The target is a resolvase/invertase-type recombinase catalytic domain-containing protein from Actinomycetota.

Target sequence: MQLRGLAFRAQRRSHRHRQATRKETTVWRVAIYAREAPGRAGQARLDRQVASLAAQVARQPGWCHVATYADQGAGAVRPGLSRMLADARSYFDLVVADGYGRLSPDHRELQALLAQLGGTGVQVVVLRPAAGRRFARLVANLALADLVGAAAR

Starting minibinder: MTPKEKRAKERIEVEKELVKIADEVFKSGKKPDDEQAERLFDLWDRLEELGAFPQPKGSPNKLILPYKDGVLIIYIDEDGDLVVEYEKE

A model of the two together, with the target as the first chain:
């Protein structure tokens, strides 16, 4: 399918649109989620991942790092993830991770996690979003499911 | 309803209208007219006000929405133009 027939561009009308829009001041309470493989090498990578995420959060105006959750392994028992989900309604507004795969490598589980976070109004930001059209579609569908879940409450 | 939940609900409504306008432009086969362009930017600006783009500094804001059998990808390019791309699977 030709992309030119499937794209368009719009130009801003600077005079008619440029009235000053007063931004609402928003301070994002940010939780970090990190996950690496089990073992000593995995723990070293986890420490670096947490430090890297914390540094990125500290650079962002309006972001306030309030919590850190971490796990080793993607098995059934992930105490950091469980605690993060339990805290989401009350303690933070945003989850930051390196990628969606850190939250879960399984698409069905990822969908359920995003829906649960969305039900509390928590958004998810990943620093390294997956490339490729298939994953982009999955992310878009999961985001809409989150919003529908929040609206239904 | 919490403030987070309220913002999320309003975001959905804005995104639905973005898709509607994009669909109208695609169906016309022409560039968006001035009214459509102004509305697209108003909706984009509203998403920014709602906090729909909590992206790290230096990362461009990008919106990916379900549309037909694929996705719409929406962003502001280097020239400040709002770009809408339909990516069919």
């Amino acid at each position: 399918m030709q992309l030119r027939g499937l794209a368009f561009r719009a130009q801003r009308r600077s005079h008619r649109h440029r009235q000053a829009t007063r931004k609402e001041t928003t301070v994002w309470r940010v939780a970090i989620y990190a996950r690496e493989a089990p073992g000593r090498a995995g723990q070293a990578r986890l420490d670096r991942q947490v430090a890297s995420l914390a540094a990125q959060v500290a650079r962002q105006p309006g972001w306030c790092h309030v919590a850190t959750y971490a796990d080793q392994g993607a098995g059934a028992v992930r105490p950091g993830l469980s605690r993060m989900l339990a805290d989401a309604r009350s303690y933070f507004d945003l989850v930051v991770a390196d990628g969606y795969g850190r939250l879960s490598p399984d698409h069905r589980e990822l969908q359920a996690l995003l829906a649960q976070l969305g039900g509390t109004g928590v958004q998810v930001v990943v620093l390294r979003p997956a490339a490729g059209r298939r994953f982009a579609r999955l992310v878009a569908n999961l985001a809409l499911a989150d919003l529908v879940g929040a609206a239904a409450r | 309803m919490t403030p987070k939940e309220k913002r999320a609900k309003e975001r959905i409504e804005v995104e639905k209208e973005l898709v509607k306008i994009a669909d109208e432009v695609f169906k016309s086969g022409k560039k968006p007219d001035d009214e459509q362009a102004e509305r697209l930017f108003d909706l984009w600006d509203r998403l920014e006000e709602l906090g729909a783009f909590p992206q790290p500094k230096g990362s461009p804001n990008k919106l990916i929405l379900p549309y037909k059998d694929g996705v719409l990808i929406i962003y502001i390019d280097e020239d400040g133009d709002l770009v809408v791309e339909y990516e069919k699977e």

The structures here are all computer models, and every effect on binding is predicted from them, not measured.

Q: Is the starting binder, our first reference, predicted to improve with glutamine in place of Glu5 and phenylalanine in place of Ala8?

A: It appears not; predicted binding hardly changes. The binder's Glu5 forms salt bridges with the target's Arg89 and Arg153. Neutral Gln5 gives these up, hydrogen-bonding to the backbone of the target's Gly119 and resting against Thr120 instead. Phe8 reaches the target's Gly118, where alanine had no lasting contact. Gains and losses may cancel, and neither mutation is kept.

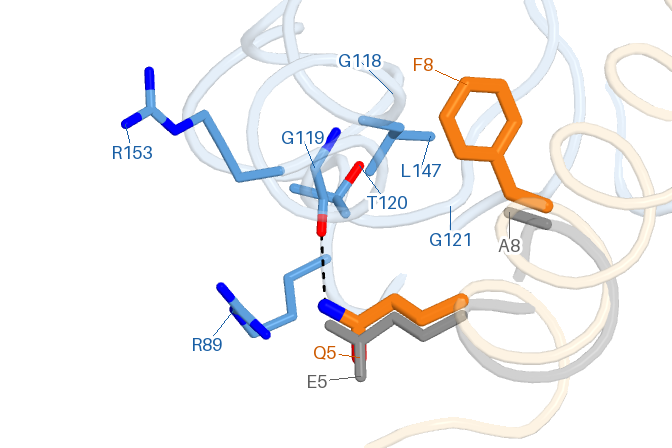
Glutamine in place of Glu5 and phenylalanine in place of Ala8 near the target's Arg89, Gly118, Gly119 and Arg153, with old side chains gray, new ones orange and target residues blue. Throughout, dashed lines are the polar contacts of just the one model drawn; the discussion ignores those that don't recur across predictions.

Q: With valine in place of Ile12, is the mutant a stronger or weaker predicted binder than the reference?

A: Neither; the two are predicted to bind about equally. Both side chains, on the binder's first helix, lean on the target's Leu147. Valine is one carbon smaller but still branched and hydrophobic, which seems to be enough here. Ile12 stays.

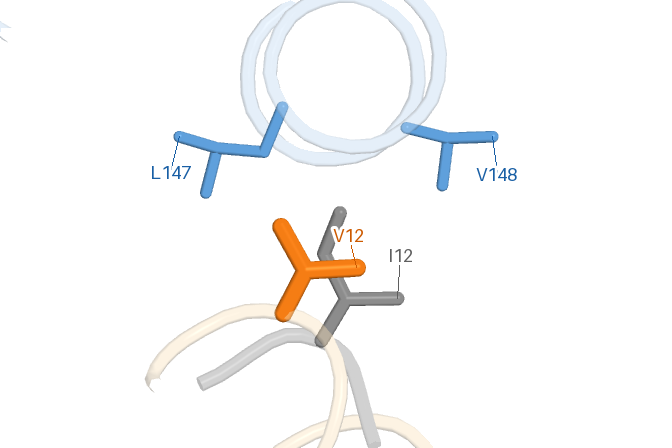
Valine in place of Ile12, beside the target's Leu147 and Val148.

Q: Do valine in place of Phe41, glutamate in place of Gln55 and glutamate in place of Gly70 make the binder stickier in the model?

A: No, it is predicted to be about equally sticky. From the second helix, Phe41 covers the target's Ala10, Gln11 and Arg12, whereas valine reaches only Arg12. The binder's Ala37 now meets Ala10, perhaps making up some of the difference. Both loop positions only graze the target, before and after. The reference stands.

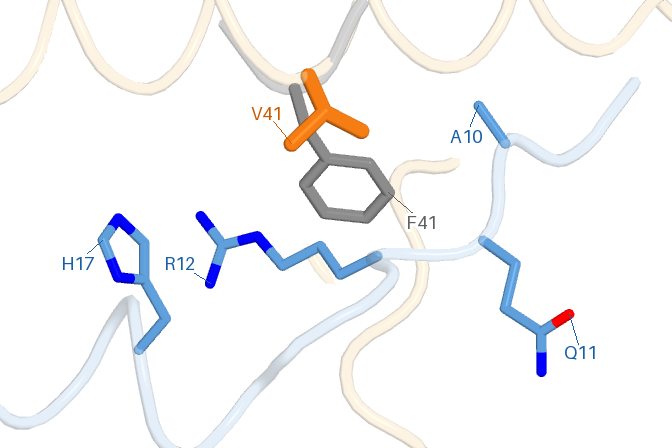
Valine in place of Phe41, with the target's Ala10, Gln11 and Arg12.

Q: Can a mutant with aspartate in place of Glu38 and serine in place of Val84 out-bind the reference in the model?

A: Yes, it is predicted to. Glu38, on the second helix, only brushes the target's Arg16, but the shorter Asp38 forms salt bridges with both Arg13 and Arg16. On the third strand, Ser84 keeps valine's backbone hydrogen bonding and contact with the target's Phe8. The new charge pairing is the likelier cause, though the mutations are not tested apart. This mutant becomes the reference.

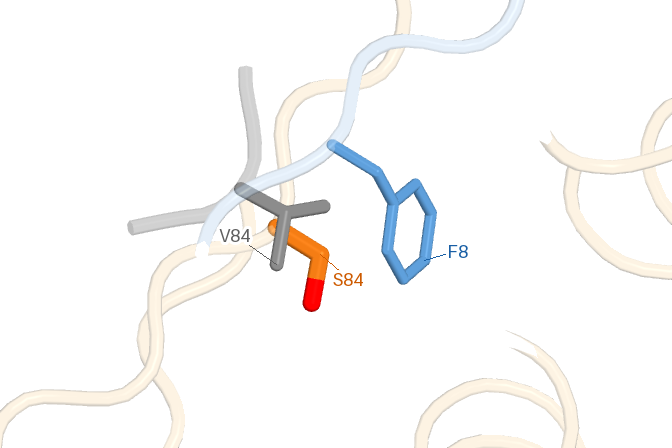
Serine in place of Val84, next to the target's Phe8.

Q: Is the binder improved by glutamate in place of Asp34, arginine in place of Asp45 and valine in place of Ser84?

A: It appears not; predicted binding worsens. Glu34 preserves the salt bridge to the target's Arg13, and Val84 holds Phe8 as serine did. Arg45, however, trades a salt bridge with the target's Arg12 for a hydrogen bond to Thr21. The binder also shifts, and its Pro54 leaves the target's Trp28 and Leu94. Reversing a charge beside an arginine-rich stretch is the natural suspect. All three mutations are dropped.

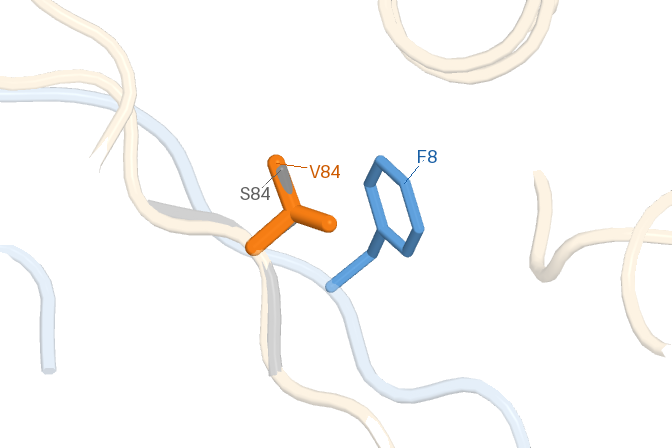
Valine in place of Ser84 by the target's Phe8, with the old binder overlaid on the new pose.

Q: Does the model make a stronger or weaker binder of the mutant with aspartate in place of Ala37, methionine in place of Pro54 and phenylalanine in place of Lys88?

A: Neither; predicted binding is roughly equivalent. Asp37 settles against the target's Ala10 and Gln11, which alanine only skimmed, and hydrogen-bonds to the Gln11 backbone. Met54 keeps proline's contacts with the target's Trp28 and Leu94, but swaps Gln123 and Val125 for Trp63. Phe88 extends the strand pairing to the target's Arg4, where lysine had no stable partner. The added contacts bring no net benefit, so the reference is unchanged.

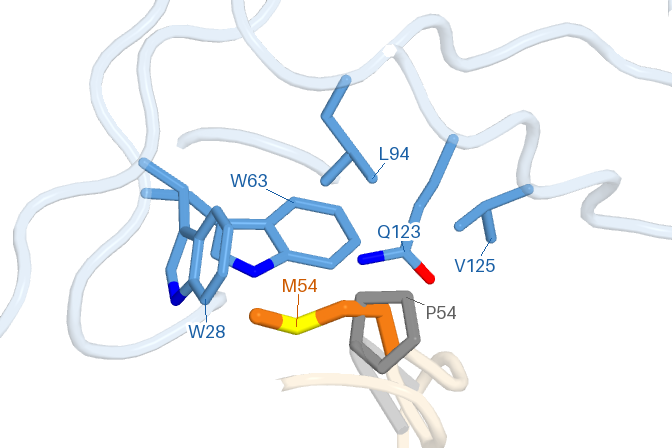
Methionine in place of Pro54, among the target's Trp28, Trp63, Leu94, Gln123 and Val125.

Q: Does tryptophan in place of Ala37 make the binder stickier in the model?

A: No, it is predicted to be far less sticky. The model cannot place this mutant reliably, so its contacts are unknown. Ala37 sits just off the target's Ala10 and Gln11. Since aspartate fitted there in the previous mutant, the space probably admits a small side chain but not a bulky double ring. Alanine stays.

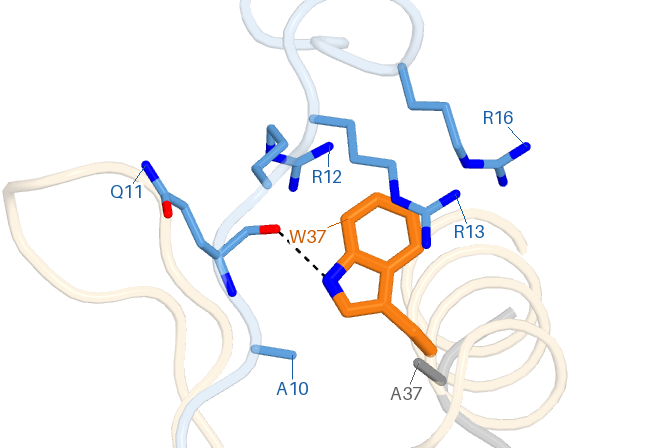
Tryptophan in place of Ala37, with the target's Ala10, Gln11, Arg12, Arg13 and Arg16.

Q: Can the mutant with glutamate in place of Phe41 out-bind the reference?

A: No, it falls short in the prediction. Glu41 gains a salt bridge with the target's Arg12 but loses the ring's contacts with Ala10 and Gln11. Nearby, the binder's Pro32, Asp34 and Asp38 also lose some packing. Valine was tolerated here alongside other mutations, so the position seems to favor nonpolar cover over another charge. Phe41 is retained.

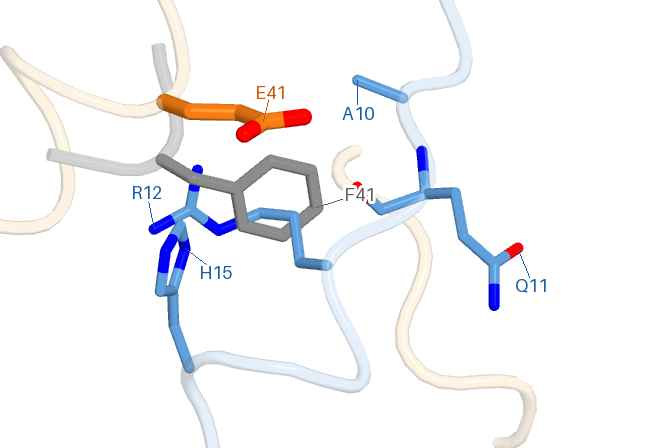
Glutamate in place of Phe41, facing the target's Ala10, Gln11 and Arg12.

Q: Is the binder improved by histidine in place of Arg11 and isoleucine in place of Glu15?

A: It appears not; binding is predicted to weaken. On the first helix, His11 keeps arginine's contact with the target's Gln123 and adds a hydrogen bond, while position 15 finds no regular partner either way. Elsewhere, the binder's Gly51 loses its hydrogen bond to Gln123 and Pro54 slips off the target's Trp28. Those losses may outweigh the gain, and the pair is set aside.

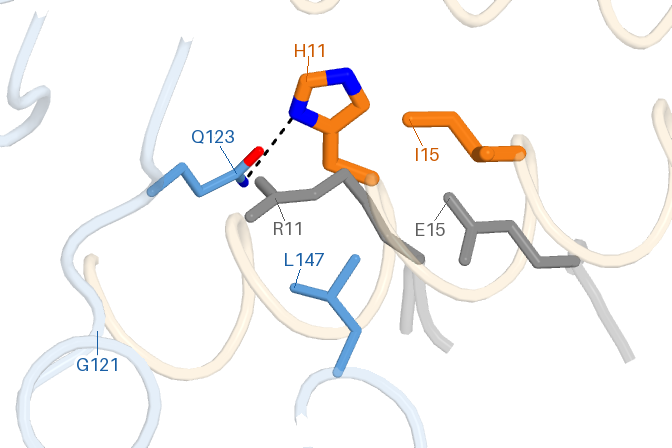
Histidine in place of Arg11 and isoleucine in place of Glu15, near the target's Gly121, Gln123 and Leu147.

Q: With leucine in place of Asp34 and phenylalanine in place of Leu82, is the mutant stronger or weaker than the reference?

A: It is predicted to be a much weaker binder. Leu34 still lies against the target's Arg13 but cannot form aspartate's salt bridge. On the third strand, Phe82 keeps the backbone pairing with the target's Ala10 and adds contact with Phe8. Losing the charge is a plausible cause, although the larger ring could also strain the binder. Neither is carried forward.

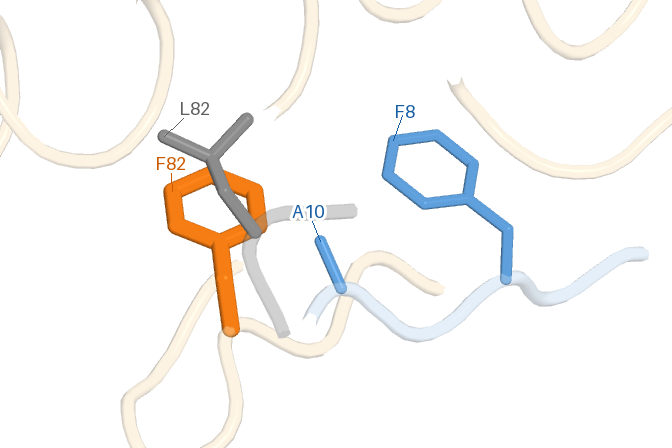
Phenylalanine in place of Leu82, beside the target's Phe8 and Ala10.

Q: Does serine in place of Lys9 make the binder stickier?

A: No, the model has it less sticky. Neither residue, on the first helix, holds any persistent contact with the target. The binder's Gly51 does lose its hydrogen bond to the target's Gln123, but the contacts do not really explain the result. Lys9 remains.

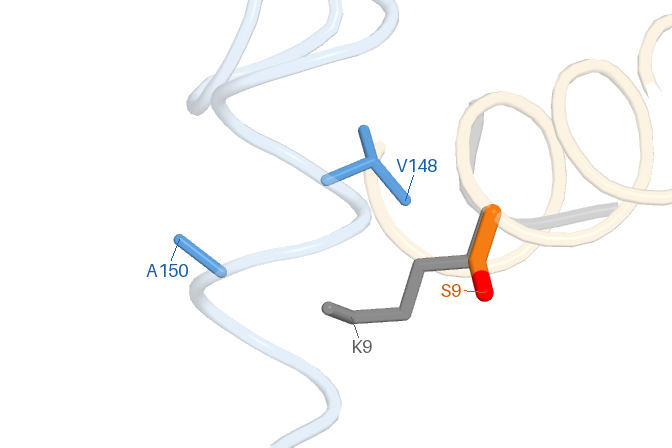
Serine in place of Lys9, with the target's Val148 and Ala150.

Q: Can the mutant with lysine in place of Tyr86 out-bind the reference?

A: Yes, according to the prediction it can. Both residues, on the third strand, pair through their backbone with the target's Leu6, but lysine also nestles against that leucine. Its long, flexible hydrocarbon stem may fit where a rigid ring does not. The binder's Lys57 also picks up contact with the target's Pro61. This mutant is the new reference.

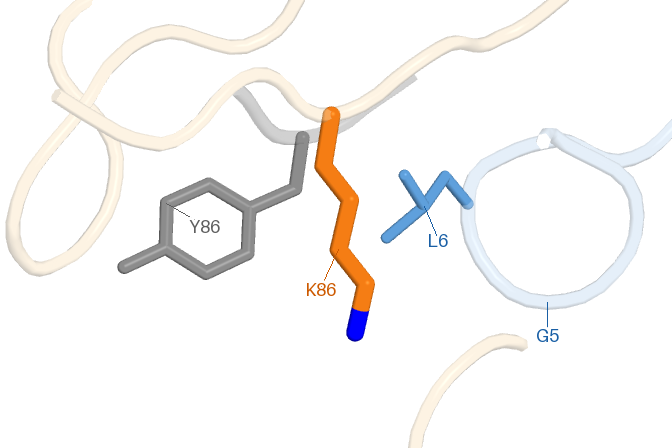
Lysine in place of Tyr86, alongside the target's Gly5 and Leu6.

Q: Is the binder improved by aspartate in place of Glu5, glutamate in place of Asp38 and glycine in place of Asp45?

A: It appears not; predicted binding worsens sharply, and the model finds no trustworthy arrangement for the complex. All three original residues form salt bridges with the target: Glu5 with Arg89, Asp38 with Arg13 and Arg16, and Asp45 with Arg12. Glycine removes a charge and tends to loosen helices, while the other mutations alter reach. The blame cannot be divided, and the reference holds.

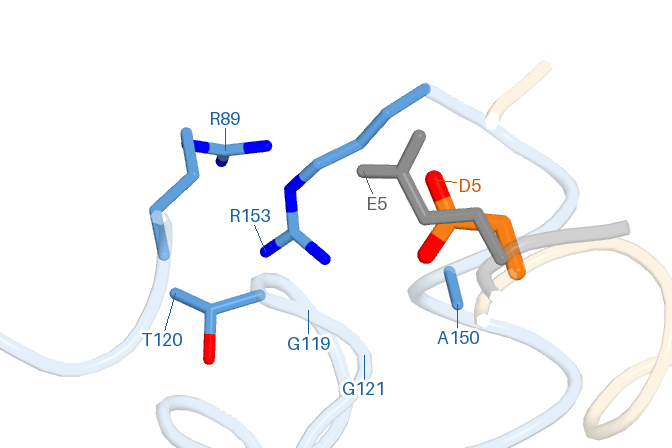
Aspartate in place of Glu5, near the target's Arg89, Thr120 and Arg153.

Q: Do arginine in place of Lys4, serine in place of Asp34 and methionine in place of Glu89 give a stronger or a weaker binder?

A: A far weaker one, by prediction. Arg4 keeps lysine's hydrogen bonds to the backbone of the target's Ala88, Arg89 and Phe92, and adds a salt bridge with Asp93. Met89 meets the target's Leu138, where glutamate only grazed Arg137. Ser34, though, loses the salt bridge with the target's Arg13. The Leu34 mutant lost it too, which suggests it matters, although neither mutation was tested alone. None of the three is kept.

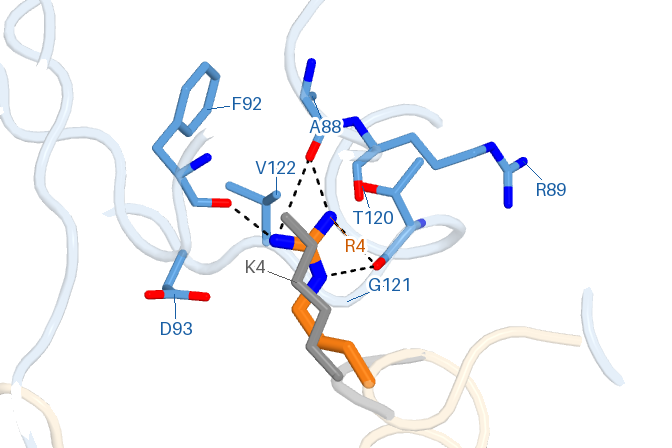
Arginine in place of Lys4, surrounded by the target's Ala88, Arg89, Phe92, Asp93 and Thr120.

Q: Does methionine in place of Glu48 make the binder stickier?

A: No, it is predicted to be less sticky. Met48, on the second helix, touches the target's Arg22, whereas glutamate had no settled contact. Meanwhile the binder's Pro54 loses a backbone hydrogen bond to the target's Trp63, and Pro56 trades Gln60 for Val125. That rearrangement, or the loss of negative charge near so many arginines, may be the cost. Glu48 stays.

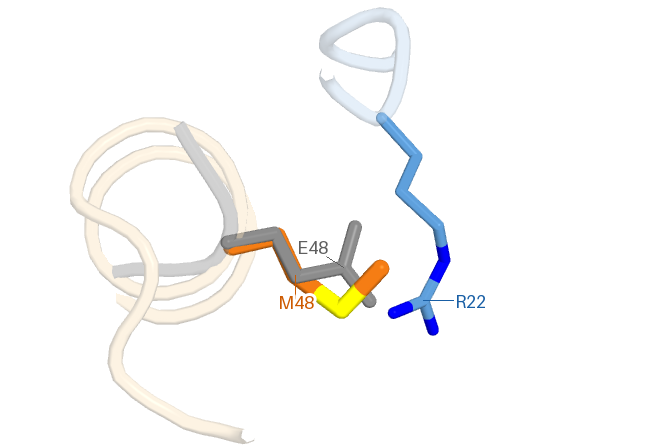
Methionine in place of Glu48, next to the target's Arg22.

Q: Can a mutant with lysine in place of Glu15, glutamate in place of Lys57 and valine in place of Ser84 out-bind the reference?

A: Yes, the model predicts that it can. Lys15 forms a salt bridge with the target's Asp146, which neither glutamate nor the earlier isoleucine could offer. Glu57 keeps lysine's contacts with the target's Gln60 and Pro61, and Val84 keeps serine's with Phe8. The salt bridge is the most visible gain, but the credit belongs to the set. All three are carried forward.

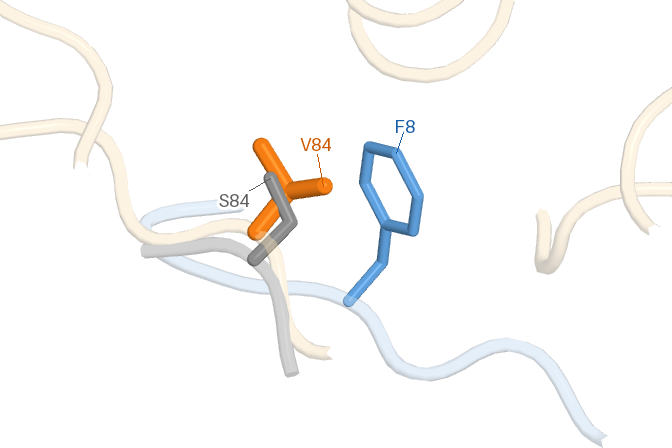
Valine in place of Ser84, against the target's Phe8.

That mutant is the best design overall, predicted to bind far better than the start. It carries Lys15, Asp38, Glu57 and Lys86, with position 84 back to its original valine.

Final minibinder: MTPKEKRAKERIEVKKELVKIADEVFKSGKKPDDEQADRLFDLWDRLEELGAFPQPEGSPNKLILPYKDGVLIIYIDEDGDLVVEKEKE

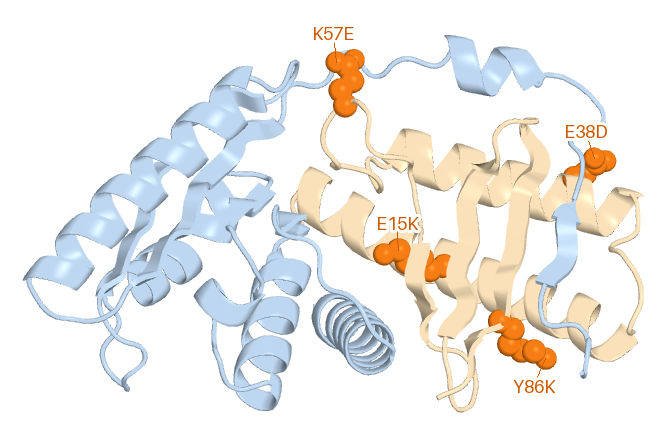
The whole final complex, with the target pale blue, the binder pale orange and side chains that differ from the start as orange spheres.

So what does this target want? The predictions favor a binder strand, residues 82 to 86, paired backbone to backbone with the target's Leu6, Phe8 and Ala10, with lysine preferred to tyrosine at 86. The binder's nonpolar Ala22, Val25, Phe26, Pro32 and Leu40 enclose the target's Phe8. On the second helix, the models favor aspartates at 34, 38 and 45 facing the target's Arg12 and Arg13, a nonpolar residue at 41 and a small one at 37.

On the first helix, the favored design has Lys4 bonded to the target's backbone around Arg89, a branched hydrophobic residue at 12 against Leu147, and Lys15 opposite Asp146. The binder's loop from Gly51 to Pro56 lies across the target's Trp28, Trp63 and Gln123, and several weaker predicted binders lose contacts there.

The predictions argue against great bulk at 37, glutamate at 41 and, less directly, removing or reversing the second helix's negative charges. They also caution against trusting a new contact on its own, since several mutants gain one and still fare worse in the model.